A helical minibinder against a DUF1798 family protein

The surface that this binder covers on its target, a DUF1798 family protein from Bacillaceae, is formed by two helical stretches and their adjoining loops. Exposed aromatic side chains lie among charged and polar ones, and the 80-residue binder meets them with its third and fourth helices. All structures and binding effects here are model predictions, and experiments might show something different.

Target sequence: MSKTEALALTEQMLKLLDEINDLYEEVRATKKECDFTNEVEPFAKKADELTDSWQQRIEAVIQNEQGHFTGERHVGQVVENIRQLSVQAFYWSTSYSRFKGYLQSTQFLLKTMERQLKESE

Starting binder sequence: MLEILKKLYKFVLKSNDPELFKSFFQFLFDYFYKIIGGKNSVVTRLFYNFLQSLPDDPEDLKEQLDIFFKQIEQILEKLN

Predicted starting complex, target first:
């Protein structure tokens, strides 16, 4: 299984997190009211597609690494965090500290996995 | 069901009762979770966010309820 594909998807996940953060900061600053049908739901579903693809590829890489991949036990946590964050970002009433905490921990996990994927290329 | 929910919503708003606001949010969650059939749906994630973000202040609760119910109306229109 190609680590190049897993690395590319991991970088796309990091870009998704940057997009999610930018969205939340704008929504929070402006108190913008977002439309569920035309904004929230389509964005969350697009994020789910990327996240599902990433999970499939990273798990295949982990299986081939025979326990040498740092962060393997956190894959599910990354998926769950992004699923929550991709909706939370649209609502200015979402707790700032809670949002930023999950965002930053998810970024850390993805960057750790990115570094490991780059090392083994 | 939408007409009944609209009447309950107006009653809850006029009450200005934080516990009634929270109970109404929980009622909607239980109802829609049963219908939508999944913890991973975008609708379920919407409910989780609002339930986890409920403020103690009655005026803040009222503001959140207004935002939330606008989303509920859109969801109900899709189900019809």

At the outset, binder residues V42, V43, L46 and I75 gather around the target's F36, while L46, F50, I67 and Q71 meet its Y91. Binder residues R45, K70 and K78 form salt bridges with the target's D48, E33 and E41, respectively. Each trial makes substitutions in the reference, the best design so far, and is compared with it.

Trial 1 combines Q52→L and I75→T, and predicted affinity falls. The model cannot place this binder reliably. Q52 only grazes the target's Q88 and R98, whereas I75 rests against its F36, so a smaller, more polar threonine may weaken a hydrophobic contact. The two effects cannot be separated.

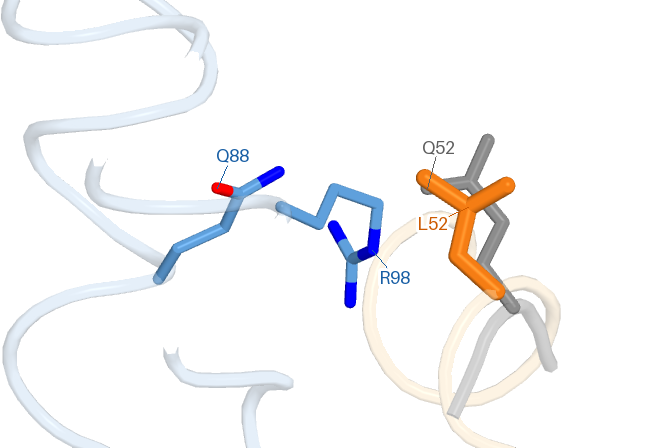
Q52→L near the target's Q88 and R98, with the old side chain in gray, the new one in orange and target residues in blue. Throughout, dashed lines are the polar contacts of just the one model drawn; the text follows the consensus of the predictions, so the two can differ.

In trial 2, Q52→E, E63→Q and I67→N leave computed binding about level. E52 gains a salt bridge to the target's R98, and Q63 keeps the contact with its W92. N67 lies against the target's E33, giving up isoleucine's contacts with Y91 and W92. New polar interactions may offset lost aromatic packing, and the starting design remains the reference.

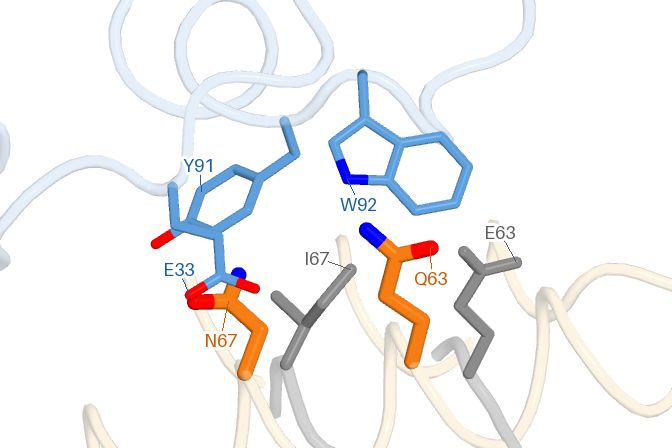
I67→N and E63→Q with the target's E33, Y91 and W92.

Trial 3, with F50→Y, Q52→E and K70→I, is strongly disfavored by the calculation. No dependable bound structure emerges. Isoleucine cannot reproduce K70's salt bridge to the target's E33, and tyrosine adds a hydroxyl to a ring that lay against its Y91. Either could be costly, while E52 has already appeared without net harm.

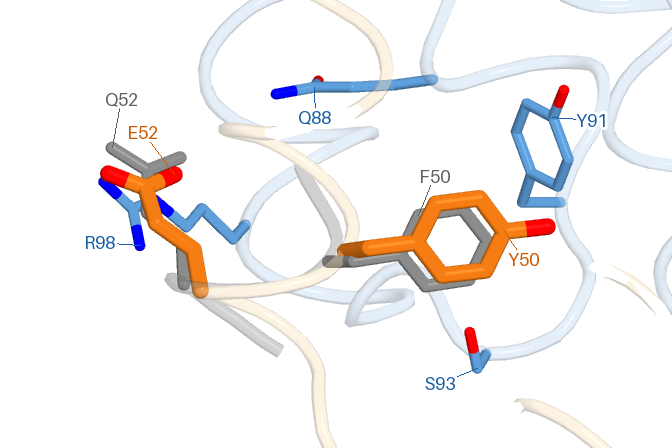
Q52→E and F50→Y with the target's Q88, Y91, S93 and R98.

With L46→M and Q64→N, trial 4 comes out ahead in the prediction. M46 touches the target's F36 and Y91 as leucine did, and its flexible, sulfur-containing chain may fit the rings more comfortably. The shorter N64 preserves a hydrogen bond to the target's S93. Nearby, binder E63 exchanges contact with the target's W92 for a salt bridge to K31, while binder S53 and D60 reach S93 and W92, respectively. Neither substitution can be credited alone, and both enter the reference.

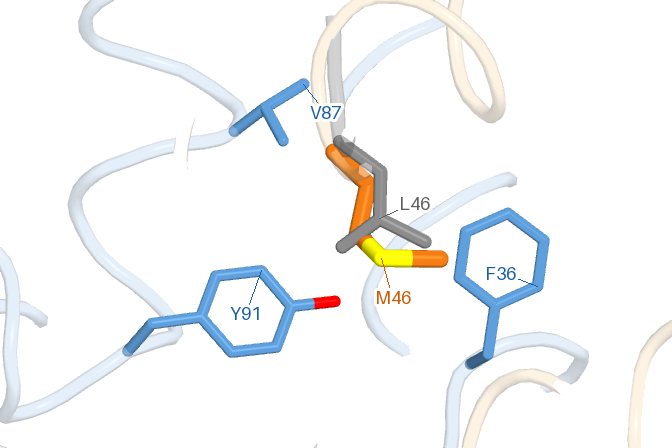
L46→M with the target's F36, V87 and Y91.

Trial 5 introduces E63→Q and I67→L, and predicted affinity rises. Neutral Q63 replaces the salt bridge to the target's K31 with a hydrogen bond and lies against its W92, which binder N64 now touches too. An amide may be easier than a charge to shelter beside that ring. L67 keeps only the contact with the target's E33 in this model, which does little to explain the gain. Both substitutions are carried forward.

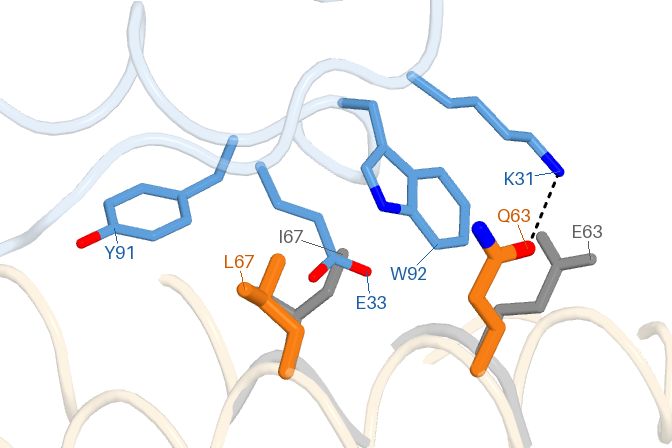
I67→L and E63→Q with the target's K31, E33, Y91 and W92.

Computed binding goes up with V42→I, Q52→Y and S53→N in trial 6. The larger I42 retains valine's contacts with the target's F36, E41 and A44 and extends to its K45. In the binder's loop, N53 keeps serine's contact with the target's S93 and hydrogen bond to R98, while also touching T94 and bonding to the backbone of S95. Y52 merely brushes the target's R98, so the added reach at 42 and 53 is the likelier explanation. This design becomes the reference.

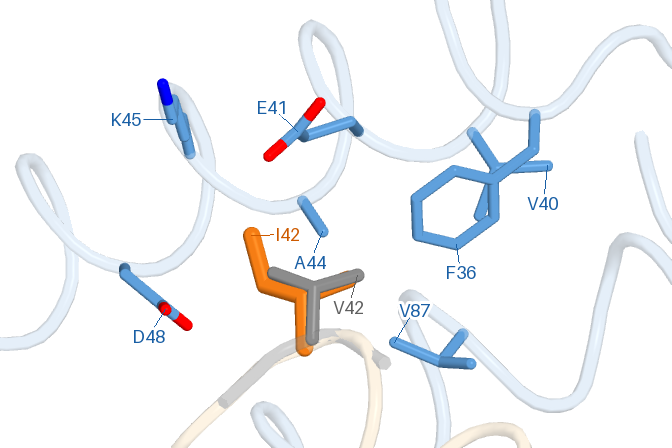
V42→I with the target's F36, E41, A44 and K45.

Trial 7 pairs L13→S with L67→N and is expected to reduce affinity. In the reference, L67 touches the target's E33 and Y91, but N67 reaches only E33. Binder F50 also loses Y91, and Q63 loses its hydrogen bond to the target's K31. Position 13, in the binder's first helix, makes no lasting target contact, although serine there might loosen the fold.

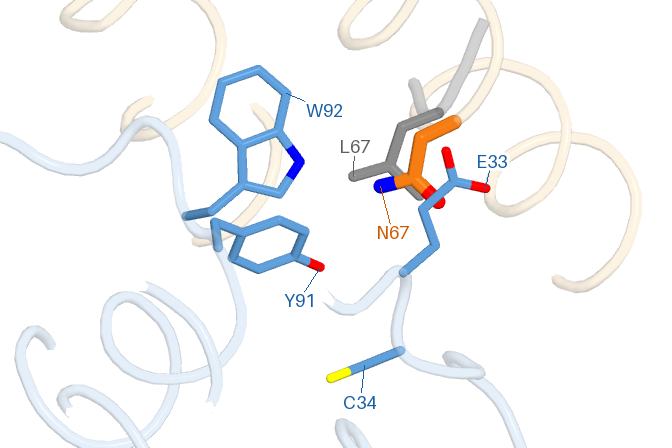
L67→N with the target's E33, C34, Y91 and W92.

For trial 8, the substitutions are R45→H, P55→H and Q71→M, and predicted affinity falls steeply. The bound arrangement is uncertain, leaving only the old contacts as a guide. R45 pairs with the target's D48 and bonds to the backbone of R83, roles that a shorter, mostly neutral histidine is unlikely to fill. P55 rests on the target's W92. Q71 hydrogen-bonds to the target's Y91 and C34 backbone, and methionine lacks the amide for this.

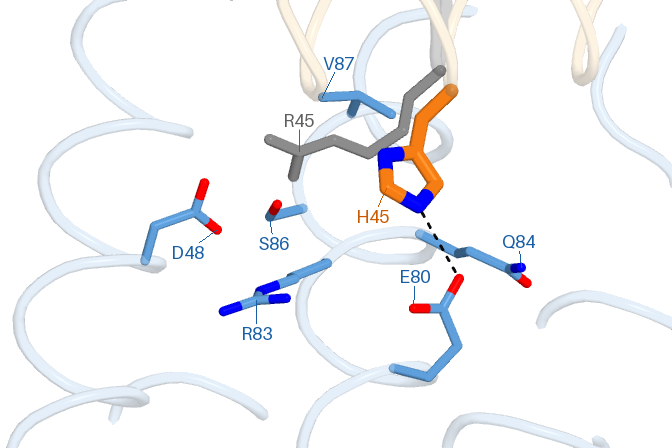
R45→H with the target's D48, R83, Q84 and V87.

L67→N and Q71→S put trial 9 behind in the prediction. N67 gains a hydrogen bond to the target's E33 but leaves Y91, and binder K70 loses its salt bridge to E33. S71 still touches the target's F36, yet appears too short to bond to C34 or Y91. Polarity alone does not seem to replace glutamine.

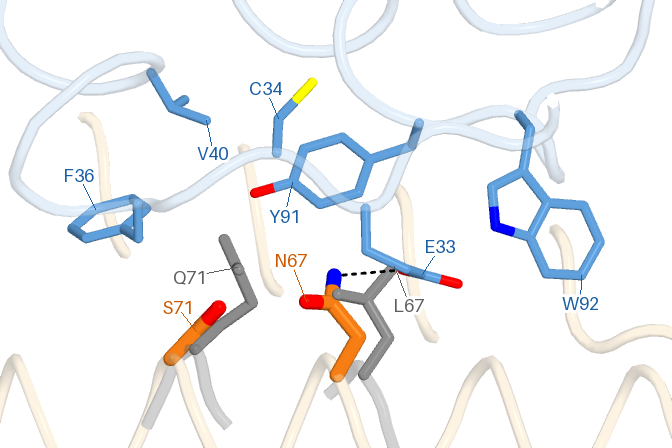
L67→N and Q71→S with the target's E33, C34, F36 and Y91.

Trial 10 brings in L67→Y and Q71→F, and computed binding goes down sharply. Y67 makes extensive contacts, including hydrogen bonds to the target backbone at C34 and F90. F71 lies against the target's F36, V40 and Y91 but cannot supply glutamine's hydrogen bonds. Meanwhile, binder I42 and V43 lose touch with F36, suggesting that the bulky rings gain local contact by displacing the neighboring helix.

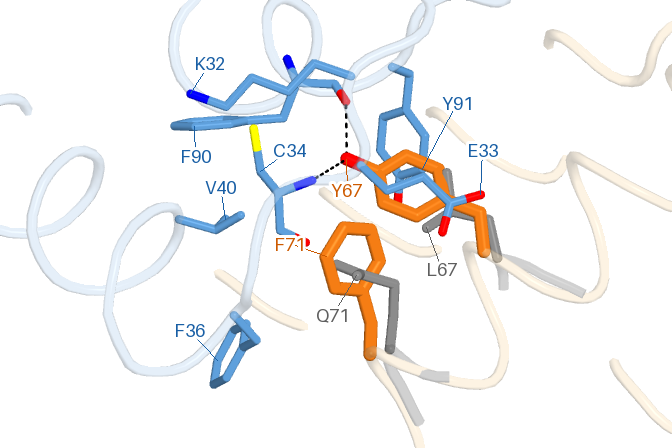
L67→Y and Q71→F with the target's C34, F36, V40, F90 and Y91.

Predicted affinity is essentially unchanged by Y52→E and L67→N in trial 11, and the reference stands. E52 only skims the target's R98, without the salt bridge seen in trial 2. N67 again lacks contact with the target's Y91, while binder M46 shifts from that ring toward V40 and V87. Asparagine at 67 is thus tolerable in some combinations, though the contacts do not clearly explain why this one fares better than trial 7.

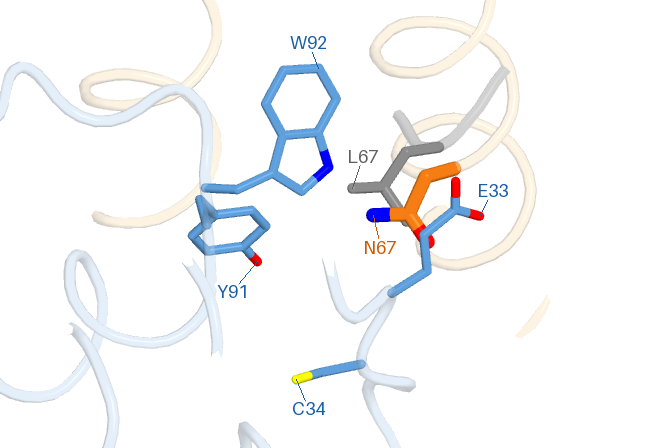
L67→N with the target's E33, C34, Y91 and W92.

The calculation heavily disfavors I42→K and N49→Y in trial 12. K42 forms a salt bridge with the target's D48 but abandons F36. Y49 bonds to the target's S93 and touches Y91, replacing asparagine's hydrogen bond to T94 and contact with Q88. Binder N53 loses its packing against the target's S93 and T94, perhaps crowded by the ring. The new interactions apparently fail to repay the lost fit.

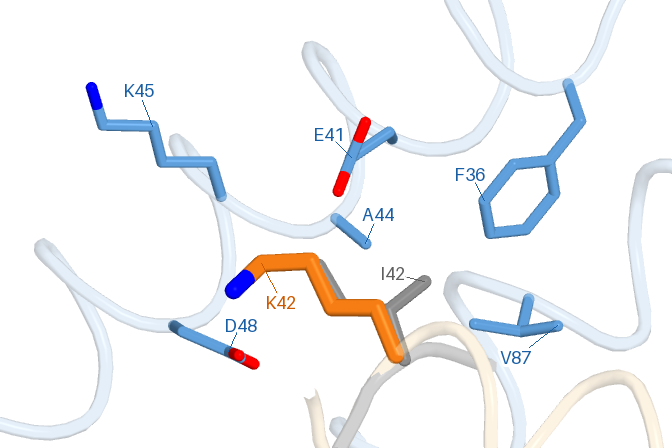
I42→K with the target's F36, E41, A44, K45 and D48.

Trial 13 carries F50→Y, L67→A and Q74→L, which together are expected to reduce affinity. Y50 keeps the contact with the target's Y91, but the small A67 loses it and scarcely reaches E33. Q74 lay against the target's D35 and F36 and bonded to the F36 backbone, whereas L74 only grazes D35. With binder K70's salt bridge also gone, the fourth helix seems less securely held.

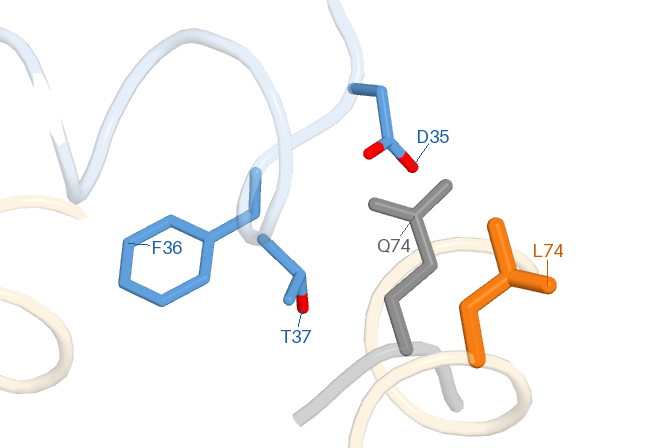
Q74→L with the target's D35, F36 and T37.

In trial 14, K70→R and Q71→M come out far behind in the prediction. R70 preserves the salt bridge to the target's E33. M71 retains contact with the target's F36 but loses Y91 and the bond to the C34 backbone. Because the first change is conservative and methionine is close to glutamine in size, the missing amide is the likelier cause.

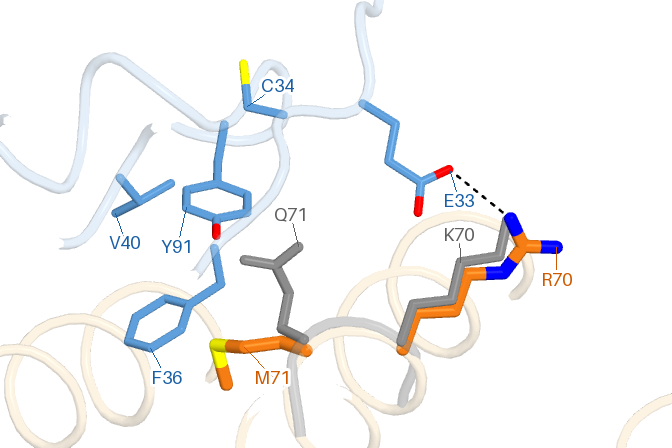
Q71→M and K70→R with the target's E33, C34, F36 and Y91.

Trial 15 combines Q71→Y, Q74→I and K78→N, and computed binding goes down by a wide margin. Y71 keeps a hydrogen bond to the target's C34 backbone and touches Y91 without bonding to it. I74 loses the bond to the target's F36 backbone, and N78 trades a salt bridge with its E41 for a hydrogen bond to T37. These polar losses along one helix may add up.

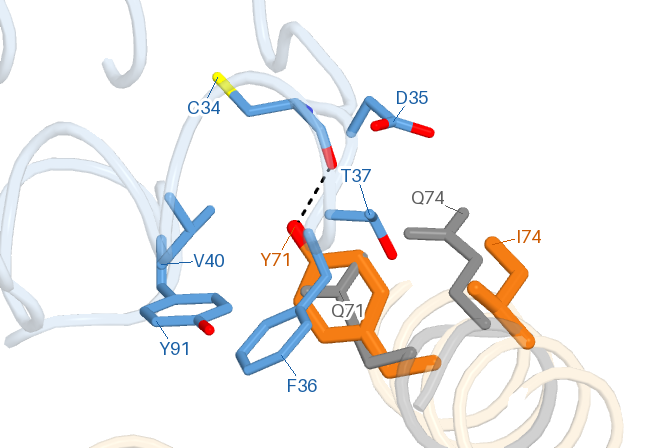
Q71→Y and Q74→I with the target's C34, D35, F36, T37 and Y91.

With D60→Y and Q71→M in trial 16, predicted affinity falls markedly. The model finds no trustworthy placement for the binder. D60 pairs with the target's K31 and touches W92, and tyrosine removes its charge. Methionine again removes the amide at 71, so both substitutions are plausible causes.

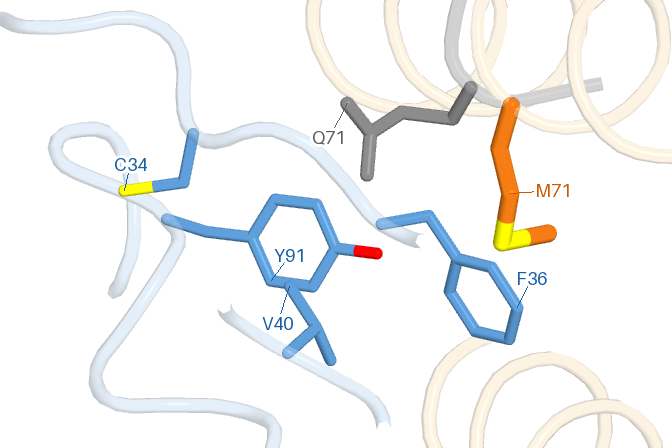
Q71→M with the target's C34, F36, V40 and Y91.

The best design overall is that of trial 6, which carries V42→I, L46→M, Q52→Y, S53→N, E63→Q, Q64→N and I67→L. Its predicted affinity is far above that of the starting design, and its interface is modelled with confidence.

Final binder sequence: MLEILKKLYKFVLKSNDPELFKSFFQFLFDYFYKIIGGKNSIVTRMFYNFLYNLPDDPEDLKQNLDLFFKQIEQILEKLN

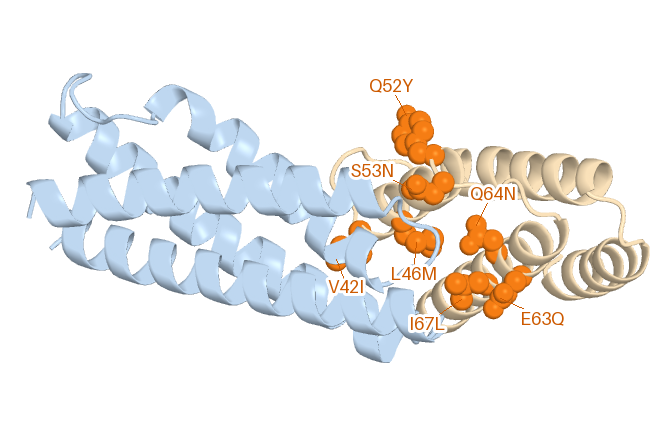
The whole final complex, with the target in pale blue, the binder in pale orange and side chains that differ from the start as orange spheres.

The predictions favor hydrophobic side chains around the target's F36 and Y91, supplied by binder I42, V43, M46, F50, L67 and I75. Position 67 has some latitude, and position 52 contributes little direct contact. Beside this cluster, they favor glutamine at binder position 71, bonding to the target's Y91 and C34 backbone. Every design that replaces it fares worse, although it is never changed alone.

Around the edge, the favored design uses amides at binder positions 49, 53, 63, 64 and 74 to hydrogen-bond with the target's loops and adjoining helices, while P55 rests against the target's W92. It also keeps binder R45, D60, K70 and K78 opposite the target's D48, K31, E33 and E41, respectively. As far as combined substitutions can show, the predictions argue against removing these charges, putting a charge at 42, crowding 49, 67 or 71 with aromatic rings, and exchanging the glutamines at 71 and 74 for nonpolar side chains.